Researcher: The target is a SAM-dependent methyltransferase from Bacteria. Its sequence is MQDTNAWYRENANQFIASTYALNMEALYAQFLPLLPVGGLILDYGCGSGRDSLAFAKAGYEVLAIDPCPEFIAYLENQADQNQIKNLEVRLGSLEEVSEKERFDGVWACASLLHLPKHALTQTLIGLAQHLIKGGVLYASFKKGTFEGGRNGRYFTDMEPGKLENLIHTIQDFELKKIWLTEDIRPERVESWVNLLAIKQST
The starting design is a 75-residue minibinder: GEEEARRHRENSAYLSEKNAEAFEIAKANPDNPELHALARLVLKYMFAYIASGEEEYFEAAVSYFNQFMDVYRAQ
Structures and outcomes alike are computed here, and no binding effect we discuss has been measured. First mutation: glycine in place of Lys27, in the binder's helix 1. How does it compare with the starting design?

Modeller: Predicted affinity decreases sharply with glycine in place of Lys27, so the starting design remains the best design so far. Lys27 lies against the target's Val37 and its side chain hydrogen-bonds to the backbone of the target's Gly59. Glycine has no side chain to do either, and the model no longer places the mutant reliably. Glycine also tends to loosen a helix, which may contribute.

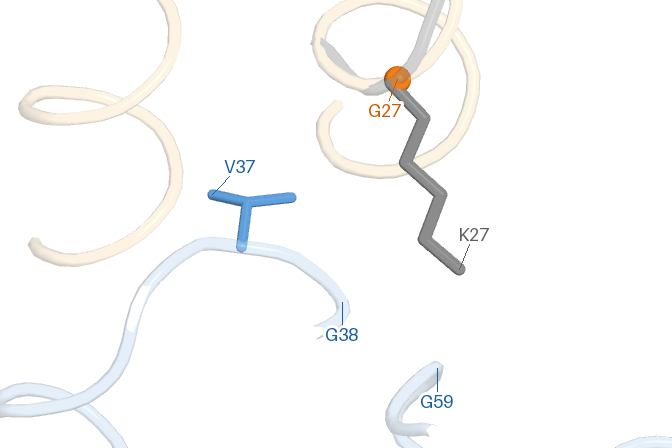
Glycine (orange) in place of the binder's Lys27 (gray), laid onto the earlier design's pose, with the target's Val37, Gly38 and Gly59 in blue. The close-ups each come from a single predicted structure, whose polar contacts are dashed; a bond that most other predictions lack is treated as absent in the text.

Researcher: What about aspartate in place of Lys27, again on the starting design?

Modeller: That mutant also shows a large decrease in predicted affinity, and the starting design stands. The same two contacts, with Val37 and the Gly59 backbone, are at stake, and again there is no trustworthy pose to show what replaces them. Aspartate is shorter than lysine and carries the opposite charge; the reversed charge may be what hurts.

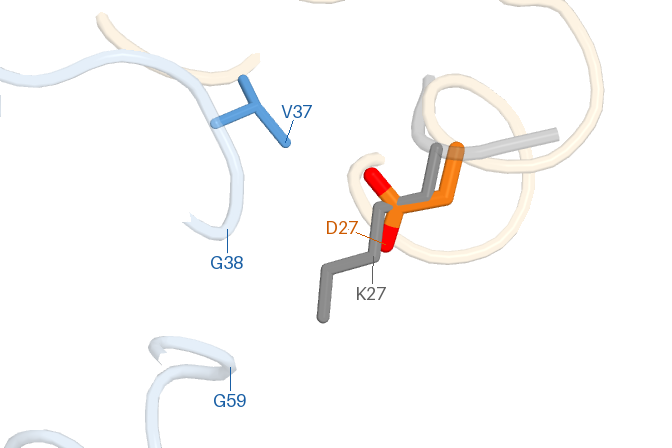
Aspartate in place of the binder's Lys27, laid onto the earlier design's pose, near the target's Val37, Gly38 and Gly59.

Researcher: Now helix 2: tyrosine in place of Ile50?

Modeller: Predicted affinity decreases sharply with tyrosine in place of Ile50, so the best design so far is unchanged. Ile50 touches only one target residue, Glu25. The mutant has no dependable predicted position, so its new contacts can't be read. Tyrosine is much bulkier than isoleucine, and a lack of room is a plausible reason.

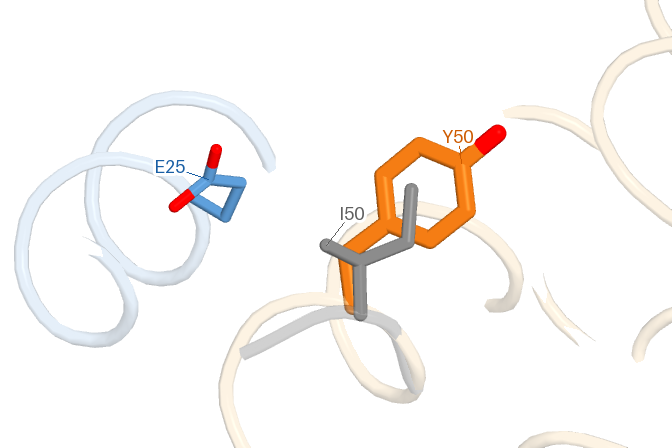
Tyrosine in place of the binder's Ile50, laid onto the earlier design's pose, beside the target's Glu25.

Researcher: Staying in helix 2, phenylalanine in place of Leu43?

Modeller: Phenylalanine in place of Leu43 brings another sharp decrease in predicted affinity, and the starting design is kept. Leu43 sits against the target's Leu32, Pro33 and Tyr60, a largely greasy patch. Phenylalanine is greasy too, so polarity can't be the problem. Its larger, flat ring may fit poorly where leucine fits, though the model gives no firm pose to check.

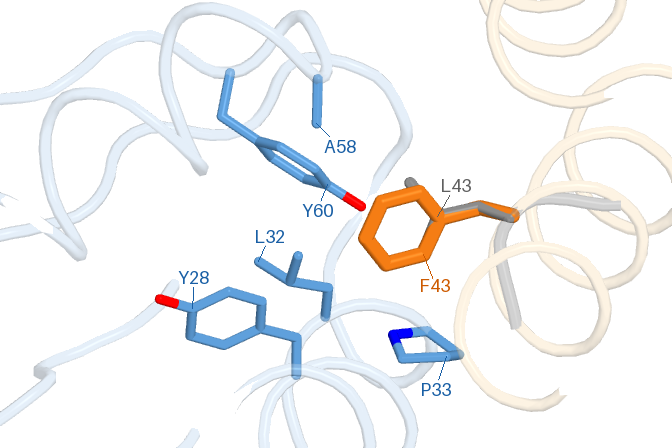
Phenylalanine in place of the binder's Leu43, laid onto the earlier design's pose, near the target's Leu32, Pro33 and Tyr60.

Researcher: One turn further along the helix, alanine in place of Phe47?

Modeller: Predicted affinity decreases sharply here as well, leaving the best design so far as it was. Phe47 reaches five target residues: Glu25, Tyr28, Ala29, Leu32 and Ala58. Alanine keeps only a stub of that side chain, and the model loses a reliable binding position. The likely reason is the loss of a large nonpolar surface.

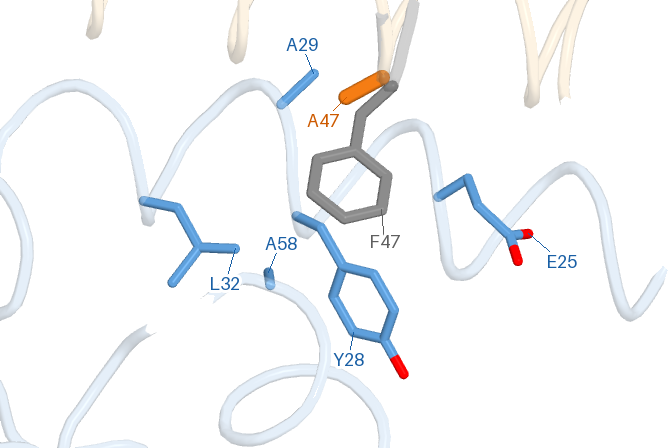
Alanine in place of the binder's Phe47, laid onto the earlier design's pose, among the target's Glu25, Tyr28, Ala29, Leu32 and Ala58.

Researcher: Back to position 43: arginine in place of Leu43?

Modeller: The arginine mutant has a far lower predicted affinity, and the starting design still leads. Here the binder is modelled in a different place. Arg43 hydrogen-bonds to the backbone of the target's Ile84 and forms a salt bridge with its Glu88, instead of lying against Leu32, Pro33 and Tyr60. A long, charged side chain probably suits that greasy patch badly, and the new polar contacts don't make up for it in the prediction.

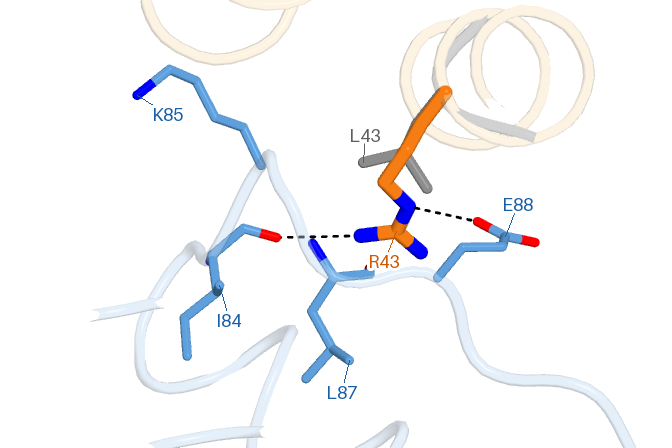
Arginine in place of the binder's Leu43, with the old binder laid onto the new pose, near the target's Ile84 and Glu88.

Researcher: In helix 1, leucine in place of Ala20?

Modeller: Predicted affinity increases with leucine in place of Ala20, and this mutant becomes the best design so far. Ala20 has no steady contact with the target, while Leu20 rests against the target's Ala58. Nearby, the binder's Asn19 gains a hydrogen bond to the Ala58 backbone and Phe23 gains contact with Gly38. Lys27 and Arg40 lose their hydrogen bonds to the backbones of Gly59 and Pro33. The added nonpolar contact probably outweighs those losses.

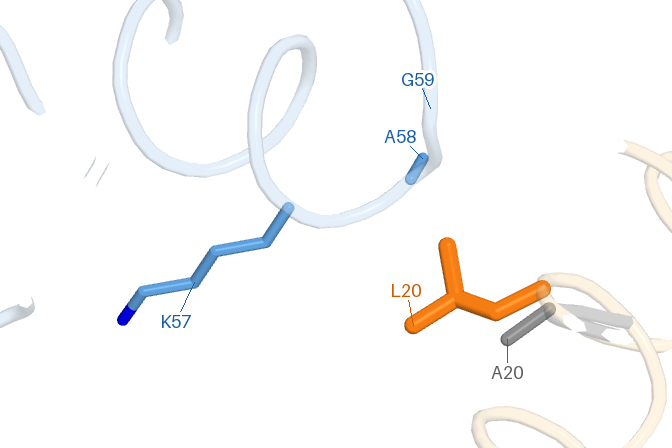
Leucine in place of the binder's Ala20, near the target's Lys57, Ala58 and Gly59.

Researcher: With Leu20 carried forward, methionine in place of Ala39, in helix 2?

Modeller: Predicted affinity decreases sharply, so the design with Leu20 stays in front. Ala39 makes only a slight contact with the target's Val37, and the mutant has no settled pose. Methionine is nonpolar like alanine but much longer, so its size is the likelier trouble.

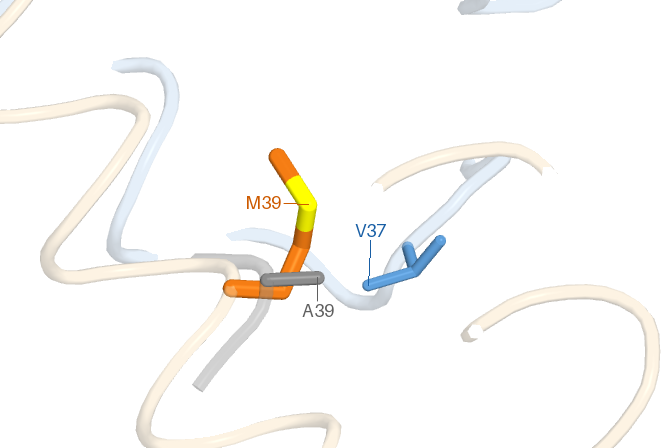
Methionine in place of the binder's Ala39, near the target's Val37.

Researcher: Glutamate in place of Ala51, further along helix 2?

Modeller: Predicted affinity decreases, though not as drastically, and the mutation is not carried forward. Ala51 touches the target's Glu25 and Ala26. Glu51 keeps both contacts and adds hydrogen bonds to their backbones, yet it also brings a negative charge close to that of Glu25. Repulsion between the two may cost more than the hydrogen bonds return.

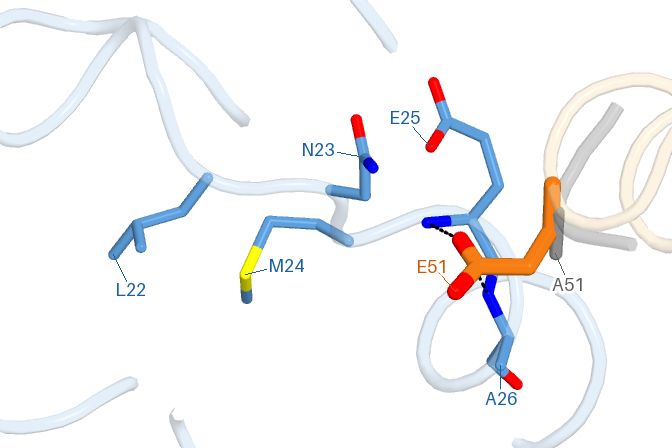
Glutamate in place of the binder's Ala51, near the target's Glu25 and Ala26.

Researcher: Next to Leu20, glutamine in place of Asn19?

Modeller: Predicted affinity increases, and the best design so far now carries both Gln19 and Leu20. Glutamine makes the same kind of contact as asparagine, a side-chain hydrogen bond to the backbone of the target's Ala58. Elsewhere, Lys27 regains its hydrogen bond to the Gly59 backbone, while Phe23 loses touch with Gly38. The returning hydrogen bond may help, but the contacts don't settle the reason.

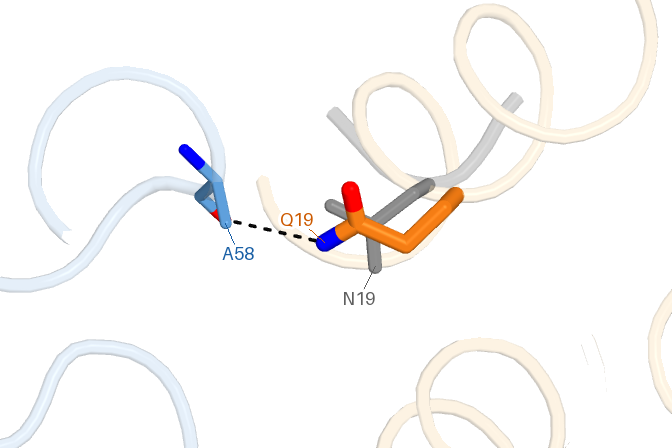
Glutamine in place of the binder's Asn19, near the target's Ala58.

Researcher: On that design, glutamate in place of Leu43?

Modeller: This mutant's predicted affinity decreases sharply, and the best design so far holds. Glu43 still touches the target's Leu32 and gains a hydrogen bond to Tyr60, but contact with Pro33 is gone. The neighbours shift too: Arg40 gains contacts at Pro33 and Val37, while Ala26 and Lys27 leave Val37 and Lys44 leaves Pro33. Putting a charge on a mostly nonpolar patch is the probable cost.

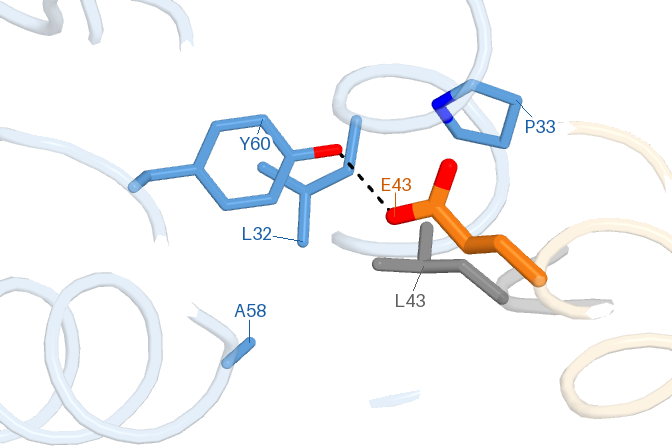
Glutamate in place of the binder's Leu43, near the target's Leu32, Pro33 and Tyr60.

Researcher: Position 27 again: asparagine in place of Lys27?

Modeller: Predicted affinity stays about the same, so the mutation isn't adopted. That is surprising from the contacts alone, since Asn27 loses the hydrogen bond to the Gly59 backbone and only grazes Val37 and Gly38. Lysine's contacts therefore seem dispensable in this design. Asparagine is close to aspartate in size but uncharged, which fits the idea that aspartate's negative charge is harmful, although aspartate was modelled on the starting design.

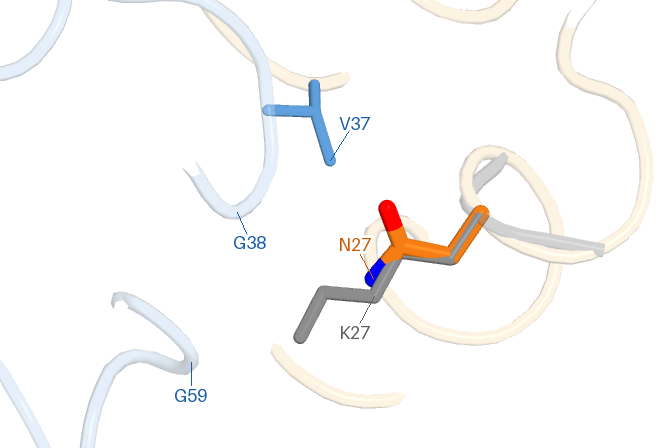
Asparagine in place of the binder's Lys27, near the target's Val37, Gly38 and Gly59.

Researcher: And leucine in place of Phe47?

Modeller: Leucine in place of Phe47 sharply decreases predicted affinity, and phenylalanine is retained. Leu47 still meets the target's Tyr28, Ala29 and Leu32 but no longer reaches Glu25 or Ala58. Leucine is nonpolar, so greasiness alone doesn't seem to be enough; the size of the aromatic ring probably matters.

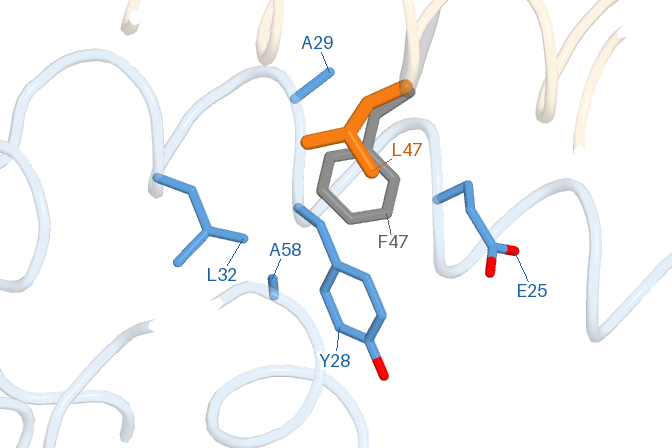
Leucine in place of the binder's Phe47, near the target's Glu25, Tyr28, Ala29, Leu32 and Ala58.

Researcher: Arginine in place of Lys27, which keeps the positive charge?

Modeller: Even so, predicted affinity decreases sharply, and the best design so far is unchanged. Arg27 keeps the hydrogen bond to the Gly59 backbone but loses contact with Val37, and the binder's Leu43 loses Pro33. Arginine's bulkier end group may disturb the fit. The lost Val37 contact can't be the whole story, because asparagine nearly gives it up at no predicted cost.

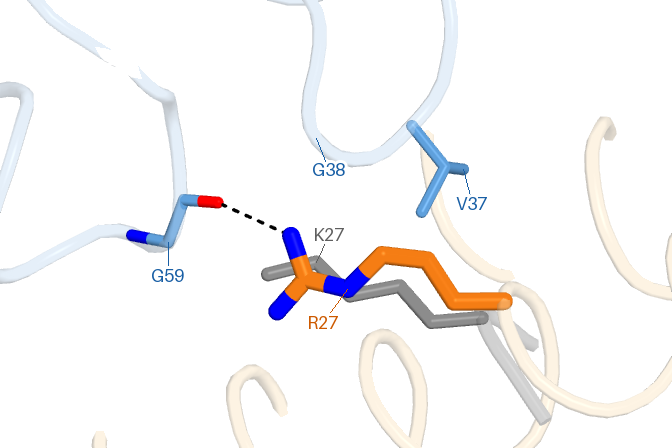
Arginine in place of the binder's Lys27, near the target's Val37, Gly38 and Gly59.

Researcher: Lysine in place of Ile50?

Modeller: Predicted affinity barely changes, and Ile50 is kept. Lys50 lies against the target's Glu25 just as isoleucine does. Opposite charges might be expected to help, but no salt bridge appears in the model, which may be why there is no gain.

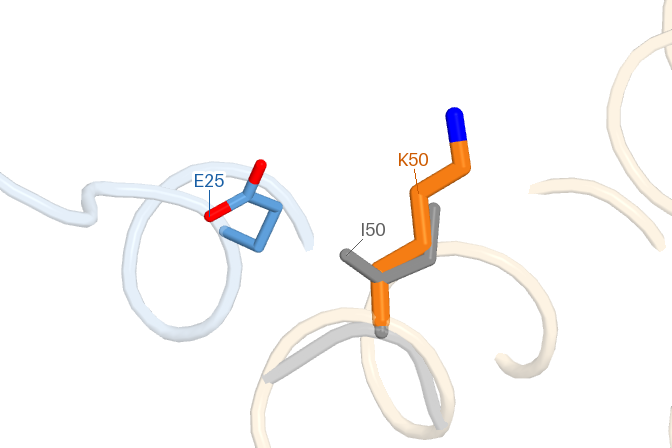
Lysine in place of the binder's Ile50, beside the target's Glu25.

Researcher: Alanine in place of Leu20, with Gln19 kept?

Modeller: Predicted affinity decreases, so Leu20 stays. Alanine gives up the contact with the target's Ala58 and makes no steady one of its own. This isolates leucine's contribution beside Gln19, and it agrees with the increase seen when leucine first came in: the extra nonpolar surface appears to be useful.

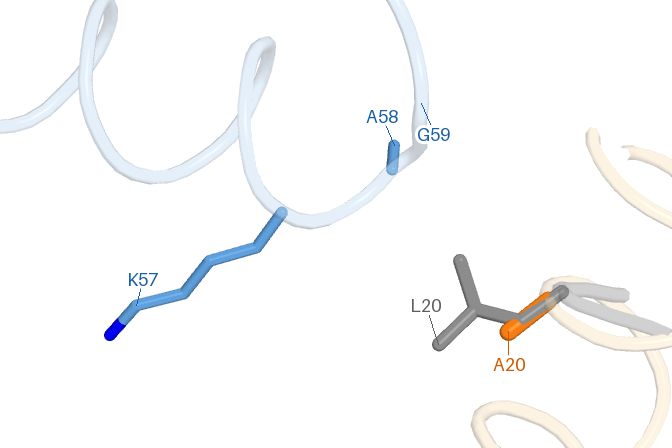
Alanine in place of the binder's Leu20, near the target's Lys57, Ala58 and Gly59.

Researcher: Which design is best overall?

Modeller: The one with glutamine in place of Asn19 and leucine in place of Ala20. Its predicted affinity is higher than the starting design's, and its interface is modelled with confidence. Its sequence is GEEEARRHRENSAYLSEKQLEAFEIAKANPDNPELHALARLVLKYMFAYIASGEEEYFEAAVSYFNQFMDVYRAQ

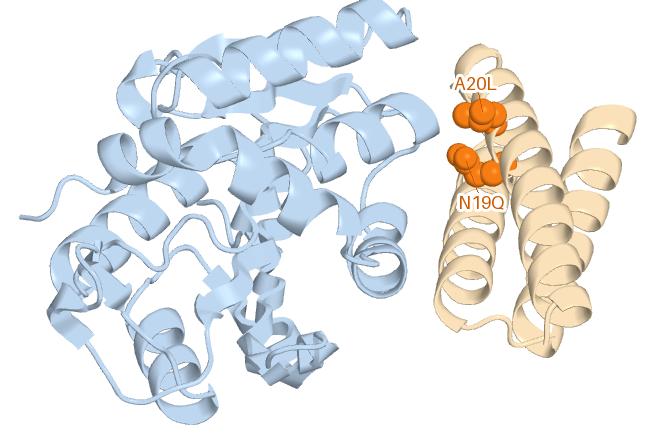
The whole complex of the final design, with the target in pale blue, the binder in pale orange, and the changed side chains at positions 19 and 20 as orange spheres.

Researcher: So what does this target want from a binder?

Modeller: The predictions favor a nonpolar core on helix 2. Position 47 needs phenylalanine, since both alanine and leucine fall far short against Tyr28, Ala29 and Leu32. Position 43 needs leucine against Leu32, Pro33 and Tyr60; a larger ring or either charge is strongly disfavored.

On helix 1, leucine at 20 is favored over alanine against Ala58, in both directions tried. At 19, a side chain that hydrogen-bonds to the Ala58 backbone suits, with glutamine ahead of asparagine. Position 27 accepts lysine or asparagine, but glycine, aspartate and arginine should be avoided, and no single contact explains that pattern.

Around the edges, size and charge need care. Near Glu25, position 50 takes isoleucine or lysine but not tyrosine, and position 51 favors small, uncharged alanine over glutamate. Position 39 favors alanine over methionine, the only alternative tried. Phe23, Ala26, His36, Arg40 and Lys44 also touch the target, but none was varied, so their importance remains open.